The target is a GntR family transcriptional regulator from Streptomyces, and the sequence used here may be just one domain of it. The binder is a 93-residue minibinder.

Target sequence: MALKAAGRTSLVDSAVEQLRAQLADGEWAVGDRIPTEHELAQQLGVGRNTVREAVRVLVHAGLLESRQGNGTFVRSTADPTAVLRGVRHAGAADVLELRVALEAEAARLAAVRRDTHDLLRLRAALTTLREEGDRDADADLAFHLAVVGATHNAAFVEVYRFFSTQVHEVLVEALGDREMPPVDIDAHEALVEAVEAGDPEAAERQARELLRVPLETIAALPEQNR

Starting binder sequence: DELRERFRKAFRRIKEFRGNDEFFERLIEELRNSDNEALREAAEVLESMEGEERYLNIISIVFYLFEKLSEEDPEAARRFVEMLERLIERFRR

This is the structural model for those sequences.
């Protein structure tokens, strides 16, 4: 069903990976101008449009920077998407186990460090979850981002932001046509109450409880889907 | 309740502006200039954010503000819904 998309998309994906390899191998240093699209097309054996799309992907990823009329330059050789691809290829059980560890610790720290703005974000996210129903992915994401934000740990926020972009996709893929369990709104409220109370042990427990049903759902899948 | 139905309709339309930075910047400005303290506090939270994170937080906070105002100051809730409706109409033209 995706034969045409795989044809052109495969060439762009291949070009992206070859250019990433050049960056990772140190062939181009931060600040260097990379070869022109024409030169890259010759070197890669692909059309210039394919190279242009590949460069756009890398510019969007923050690795390259296009300076209109002046060429394309290396902005960063650090490619966080390689780490995220590793997470994506890990099984759903491994991803959920890491999610529990991150979110339980985030809840514990949030209970210690939250301020009034954090509590506003948490209550707003809980209200939306109640009103939009127990299957609104945007509302659920907003809730967990609010908990991690309340840790006031910039590194934690950045790691969690990268991680969260993959969690949904990994879980959907593992479930196939099965539905994700509905969000347990009472468990979310219990977590908010623990954070408000400034009780880190209760917050940690409630965060672990919040993920219990998702973990049980994944554990019940056929081994090949885990 | 008529006001809740108006709010839910406005809320669904606000979600249609996902990705429209100008709309959400104006929404935050309306919150900041409000005579209601809860709305101004919400603006302070939202002003430090950008992009998708800002969108998600606005969606959450708009619901929260409506529920909070409805319980504490129903006339403020009505004015809040009216403001949302005016803003939506301005940007759909």
């Amino acid at each position: 069903m995706a034969l045409k998309a795989a044809g052109r998309t495969s060439l762009v994906d291949s070009a992206v990976e070859q250019l990433r390899a050049q960056l990772a191998d140190g062939e181009w240093a931060v600040g260097d101008r990379i070869p022109t699209e024409h030169e890259l097309a010759q070197q890669l054996g692909v059309g210039r449009n394919t190279v242009r799309e590949a460069v756009r992907v890398l510019v969007h990823a923050g690795l390259l920077e296009s300076r209109q009329g002046n060429g394309t330059f290396v902005r960063s050789t650090a490619d966080p998407t390689a780490v995220l691809r590793g997470v994506r290829h890990a099984g759903a059980a491994d991803v959920l186990e890491l999610r529990v560890a991150l979110e339980a610790e985030a809840a514990r720290l949030a209970a210690v460090r939250r301020d009034t703005h954090d509590l506003l974000r948490l209550r707003a996210a809980l209200t939306t979850l109640r009103e939009e129903g127990d299957r609104d992915a945007d509302a659920d994401l907003a809730f967990h981002l609010a908990v991690v934000g309340a840790t006031h740990n910039a590194a934690f926020v950045e790691v969690y932001r990268f991680f969260s972009t993959q969690v949904h996709e990994v879980l959907v893929e593992a479930l196939g046509d099965r539905e994700m369990p509905p969000v347990d709104i009472d468990a979310h409220e219990a977590l908010v109450e623990a954070v408000e109370a400034g009780d880190p042990e209760a917050a940690e427990r409630q965060a672990r409880e919040l993920l219990r049903v998702p973990l049980e759902t994944i554990a019940a899948l056929p081994e090949q889907n885990r | 309740d008529e006001l809740r139905e108006r709010f839910r309709k406005a809320f669904r339309r606000i979600k249609e502006f996902r990705g429209n930075d100008e709309f959400f910047e104006r929404l935050i400005e309306e919150l900041r200039n409000s005579d209601n303290e809860a709305l101004r506090e919400a603006a302070e939270v939202l002003e430090s954010m950008e992009g998708e994170e800002r969108y998600l937080n606005i969606i959450s906070i708009v619901f929260y503000l409506f529920e909070k105002l409805s319980e504490e100051d129903p006339e403020a809730a009505r004015r809040f819904v009216e403001m949302l409706e005016r803003l939506i109409e301005r940007f759909r033209r």

The site is a mostly helical surface of the target, running from H117 to L145 and taking in V157 and R161. It mixes small and nonpolar residues (L120, A124, T127, T128, L141) with basic ones (R121, R123, R161) and acidic ones (E131, E132, D136, D138).

All structures and binding outcomes described here come from computation, not from measurement. Each mutant is made from the running best and compared with it. At first that is the starting design, which cannot be placed on the target with confidence.

## Mutant 1: E53K

E53K ranks worse than the starting design. The edit reverses a charge on the binder's helix 4, and the complex is as uncertain with lysine as with glutamate. There are no dependable contacts to explain the drop, and the starting design is kept.

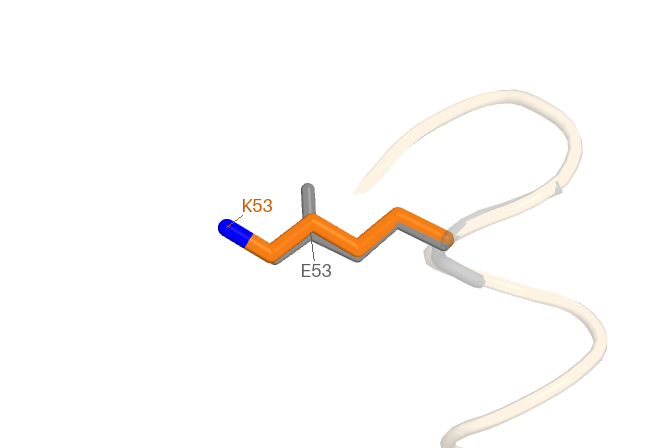
E53K, with the old binder laid onto the new pose and no target residue near enough to draw; close-ups show the old side chain in gray, the new one in orange and target residues in blue. The close-ups each come from a single predicted structure, whose polar contacts are dashed; some don't hold up in repeat predictions, and the text doesn't count them.

## Mutant 2: N57D

With N57D, the design is expected to be a far stronger binder. Also on helix 4, this edit replaces a neutral amide with a carboxylate of almost the same size. The binder now has a defined pose, in which D57 forms a salt bridge with the target's R121. That charge pair plausibly fixes the helix in place. This mutant becomes the running best.

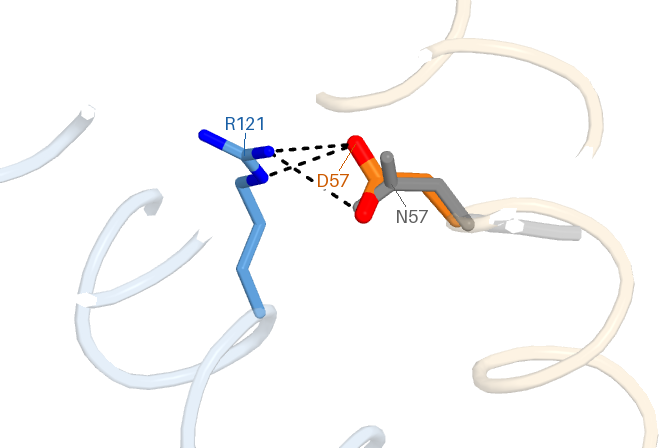
N57D beside the target's R121.

## Mutant 3: E53Q+Y64S

E53Q+Y64S is inferior by the score. Binder E53 forms a salt bridge with the target's R161, which glutamine reduces to a hydrogen bond. Further along helix 4, Y64 lies across the target's L120, R123, A124 and T127, whereas the small serine reaches only A124 and T127. Binder I61 also loses touch with A124. Either the lost charge pair or the lost aromatic surface could be responsible, and neither edit is kept.

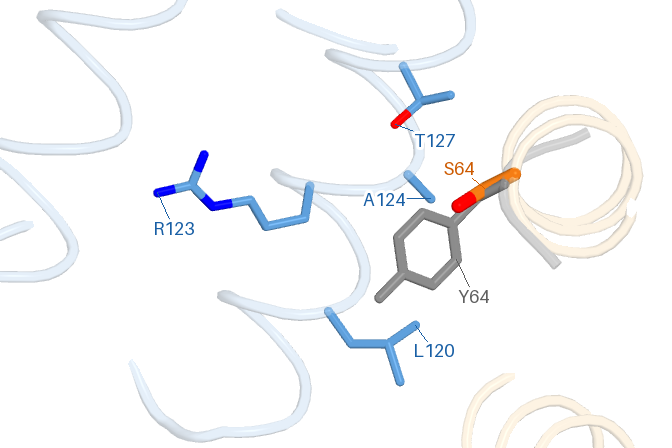
Y64S with the target's L120, R123, A124 and T127.

## Mutant 4: S60G

S60G ranks far worse. In the running best, this helix 4 serine rests against the target's A124 and makes a backbone hydrogen bond to T128. Glycine keeps the hydrogen bond but has no side chain to meet A124.

The interface shifts as well. Binder L56 and I59 gain contact with T128, while binder K15 and R18 lose their salt bridges to the target's D136 and D138, and binder E41 leaves L120. The serine probably sets the spacing between the helices, and glycine may also make helix 4 less stable. S60 stays.

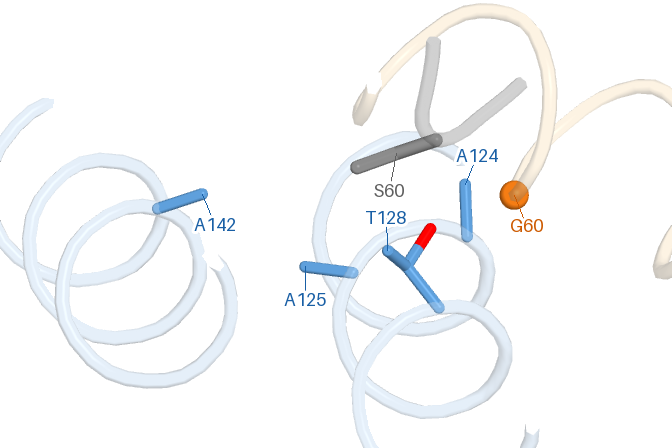
S60G with the target's A124, A125, T128 and A142.

## Mutant 5: F63I+E67Q

The pair F63I+E67Q is expected to give a weaker binder. Locally, both helix 4 edits look reasonable. F63 touches the target's E131, and isoleucine adds T128 and E132. E67 lies against T127 with its charge close to that of E131, and glutamine turns that repulsion into a hydrogen bond.

Elsewhere, binder F11 gains contact with E132 and S60 changes how it hydrogen bonds to T128, but the K15 salt bridge to D136 and the I61 contact with A124 disappear. Those losses may outweigh the gains, though the cost cannot be assigned to either edit. Both are dropped.

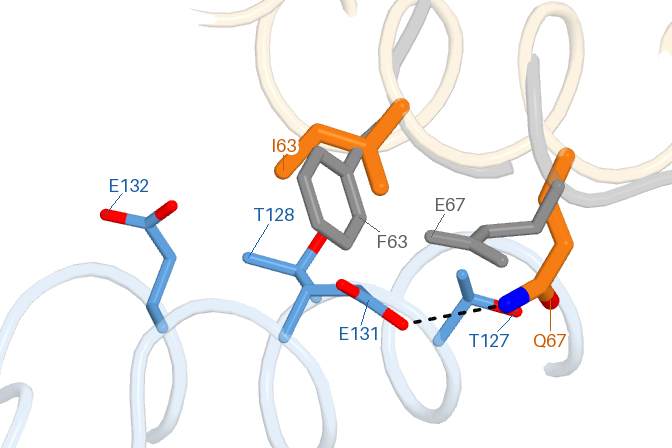
F63I+E67Q with the target's T127, T128, E131 and E132.

## Mutant 6: L56H

L56H is far inferior by the score. Binder L56, on helix 4, nestles against the target's D138 and L141, and with histidine there the complex can no longer be modelled reliably. A flat, polar ring is probably a poor substitute for a branched hydrocarbon next to L141. The leucine is retained.

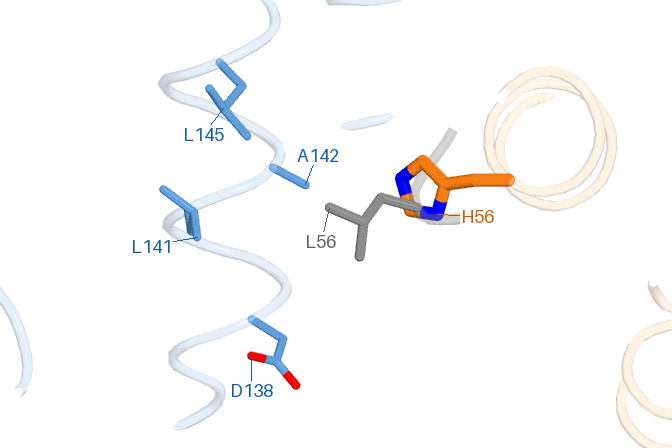
L56H with the target's D138, L141, A142 and L145.

## Mutant 7: L56M

L56M also ranks far worse than the running best. Methionine touches the target's A142 but gives up leucine's contacts with D138 and L141. As with S60G, the binder loses the K15 and R18 salt bridges and the E41 contact with L120. Since methionine is nonpolar too, the position appears to need leucine's shape as well as its hydrophobicity. The edit is discarded.

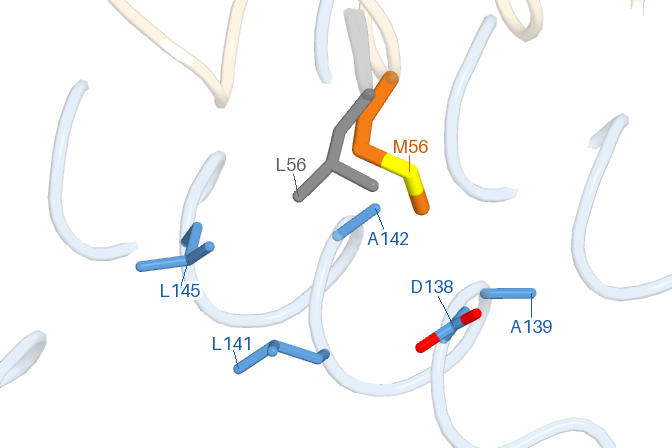
L56M with the target's D138, A139, L141, A142 and L145.

## Mutant 8: E53K

Made this time alongside D57, E53K is expected to yield a far weaker binder. The glutamate's salt bridge with the target's R161 goes, and the pose as a whole becomes uncertain. Lysine would put a positive charge next to that arginine, so repulsion is a likely cause. The running best is unchanged.

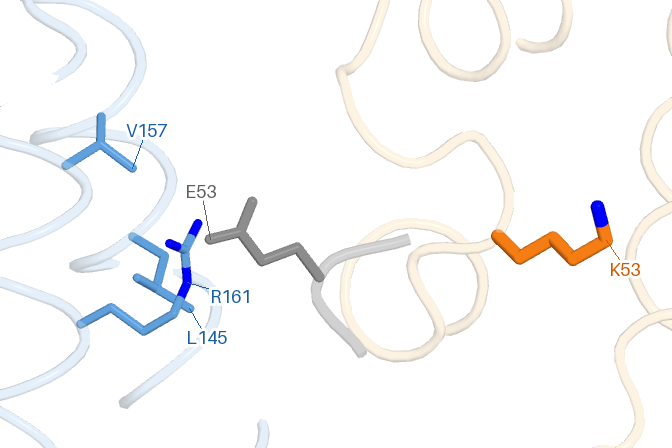
E53K laid onto the earlier design's pose, with the target's L145, V157 and R161.

## Mutant 9: E67V

E67V is superior by the score. Valine keeps the glutamate's contact with the target's T127 while removing a negative charge from beside E131. Relief of that repulsion probably explains the gain, which comes even though binder E41 and I61 lose their contacts with L120 and A124, respectively. Glutamine removed the same charge in mutant 5, but its effect there cannot be separated from that of F63I. The running best now carries N57D+E67V.

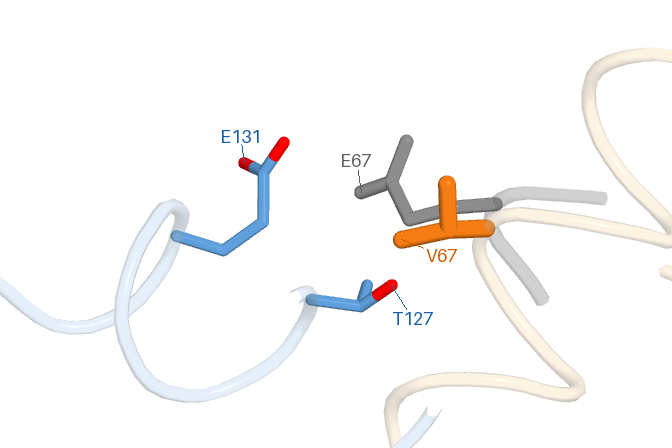
E67V with the target's T127 and E131.

## Mutant 10: L56M+F63E

L56M+F63E ranks far worse. Here L56 touches the target's D138, L141 and A142, while methionine finds no consistent partner. F63 lies against E131 and E132, so glutamate in its place brings like charges together, despite gaining a hydrogen bond to T128. The salt bridges from binder R18 to D138 and from binder E53 to R161 are lost too.

L56M was already very costly alone, so the share due to F63E is unknown. Neither edit goes forward.

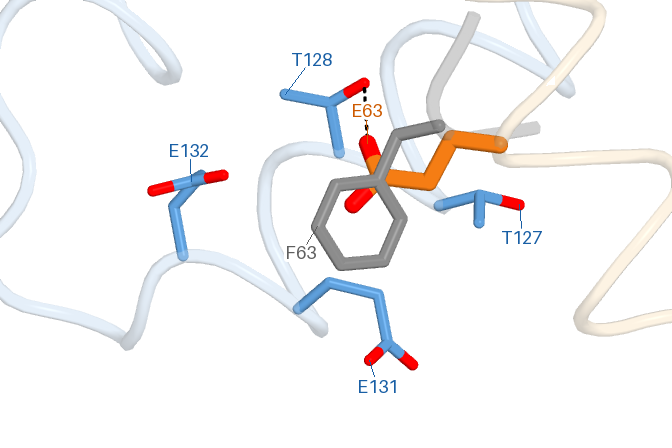
F63E with the target's T127, T128, E131 and E132.

## Mutant 11: F11R+M49P

A stronger binder is expected from F11R+M49P. On helix 1, F11 rests against the target's E132, and arginine instead forms a salt bridge with D136, a natural match for this acidic region. In a binder loop, M49 leans on the target's R121, which proline only grazes.

Nearby, binder V45 gains a backbone hydrogen bond to R121, and E41 and I61 meet L120 as Y64 leaves it. The gain could come from the new charge pair, from a reshaped loop or from both. Both edits join the running best.

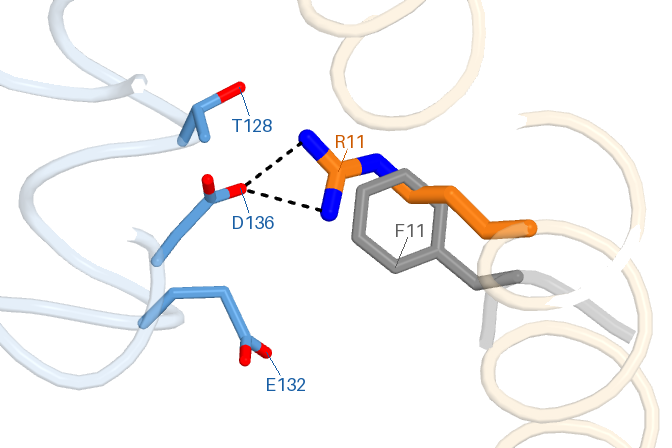
F11R with the target's T128, E132 and D136.

## Mutant 12: E53M+F63M

E53M+F63M ranks better. By now E53 has no salt bridge and only brushes the target's V157 and R161, whereas methionine settles against L145 and R161. At binder position 63, methionine keeps phenylalanine's contacts with E131 and E132 and adds T127 and T128.

Both flexible, uncharged chains seem to fit the surface more fully, although their contributions are not separated. The result suggests that position 53 can do without a negative charge if it offers nonpolar contact instead. Both edits are carried forward.

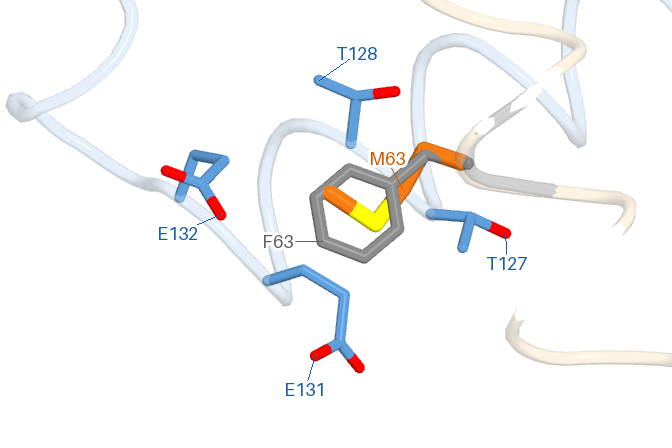
F63M with the target's T127, T128, E131 and E132.

## Mutant 13: V45D+M63K

By the score, V45D+M63K is far inferior, and no reliable pose remains. V45, on binder helix 3, covers the target's H117, L120 and R121, while M63 spans T127, T128, E131 and E132. Each edit offers a charge complementary to a target neighbour, but partly burying a charge costs the water around it and replaces a nonpolar contact. That may explain the result, with either or both edits responsible. V45 and M63 remain.

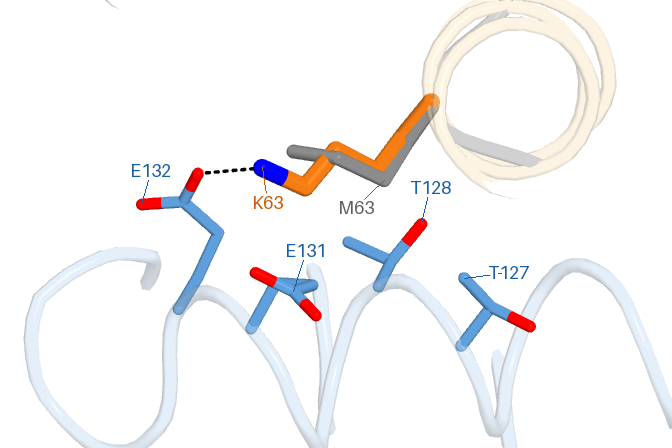
M63K with the target's T127, T128, E131 and E132.

## Mutant 14: E41D

E41D ranks about the same as the running best. The helix 3 glutamate touches the target's L120, and the shorter aspartate makes no lasting contact with the target. That contact therefore seems to contribute little. With no gain, the edit is not adopted.

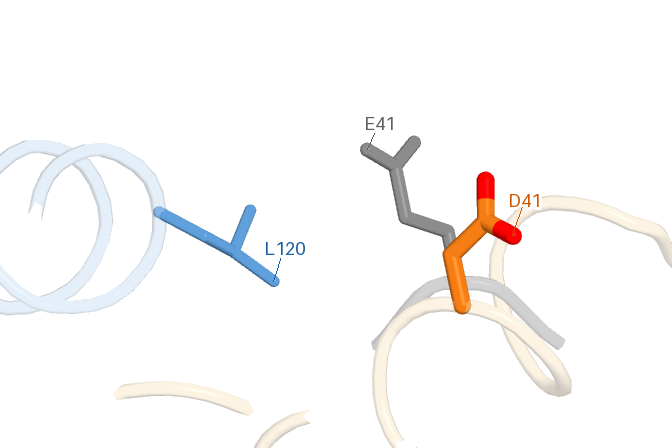
E41D near the target's L120.

## Mutant 15: I61Y+M63L

I61Y+M63L is expected to be a weaker binder. Tyrosine keeps isoleucine's contact with the target's L120 and adds A124. Leucine retains methionine's contacts with T128 and E131 but loses T127 and E132.

Binder S60 gains a hydrogen bond to T128 and Y64 reaches T127, yet binder R8 loses both its salt bridge with E131 and its hydrogen bond to that residue's backbone. The bulkier ring or the shorter reach of leucine may disturb the fit. Neither edit is kept.

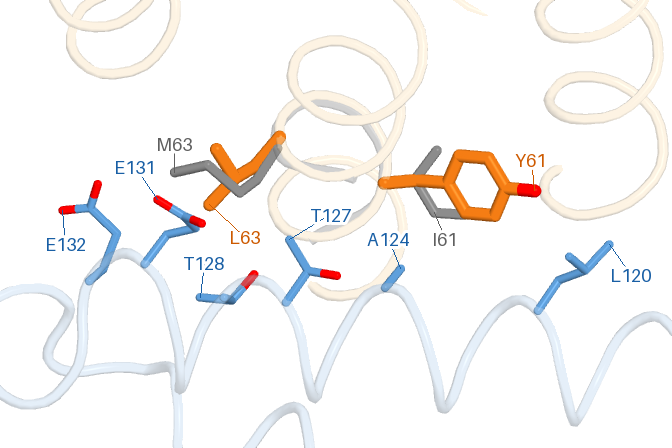
I61Y+M63L with the target's L120, A124, T127, T128, E131 and E132.

## The final design

The overall best is mutant 12, which carries F11R+M49P+E53M+N57D+F63M+E67V. It ranks far better than the start and has a confidently predicted interface.

Final binder sequence: DELRERFRKARRRIKEFRGNDEFFERLIEELRNSDNEALREAAEVLESPEGEMRYLDIISIVMYLFVKLSEEDPEAARRFVEMLERLIERFRR

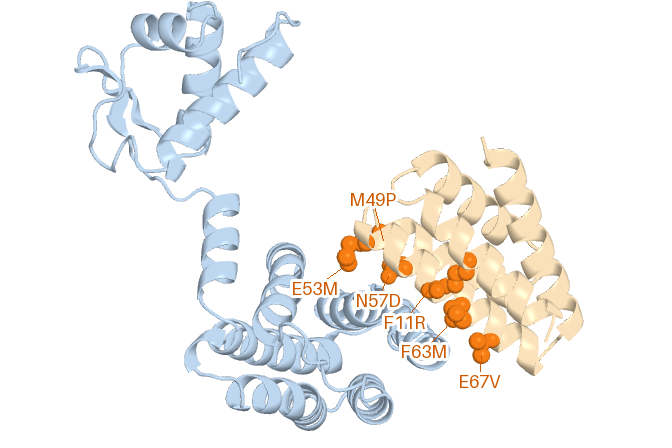
The final complex, with the target in pale blue, the binder in pale orange and the side chains that differ from the start as orange spheres.

## What this target wants

The predictions favor an interface centred on binder helix 4, with aspartate at 57 pairing with the target's R121, leucine at 56 against D138 and L141, and serine at 60 against A124. Position 67 does better with valine than with an acid beside E131. Methionines at 53 and 63, Y64 and helix 3's V45 supply further packing, though the evidence for each comes from paired edits.

Around that core, the modelled interface sets basic binder residues against the target's acids: R4 with E131, R8 with E131 and E132, R11 and K15 with D136, and R18 with D138. Binder position 41 tolerates either acidic residue.

The predictions argue most clearly against histidine or methionine at 56, glycine at 60 and lysine at 53. Less directly, they discourage charges at 45 and 63, even where an opposite charge lies nearby on the target.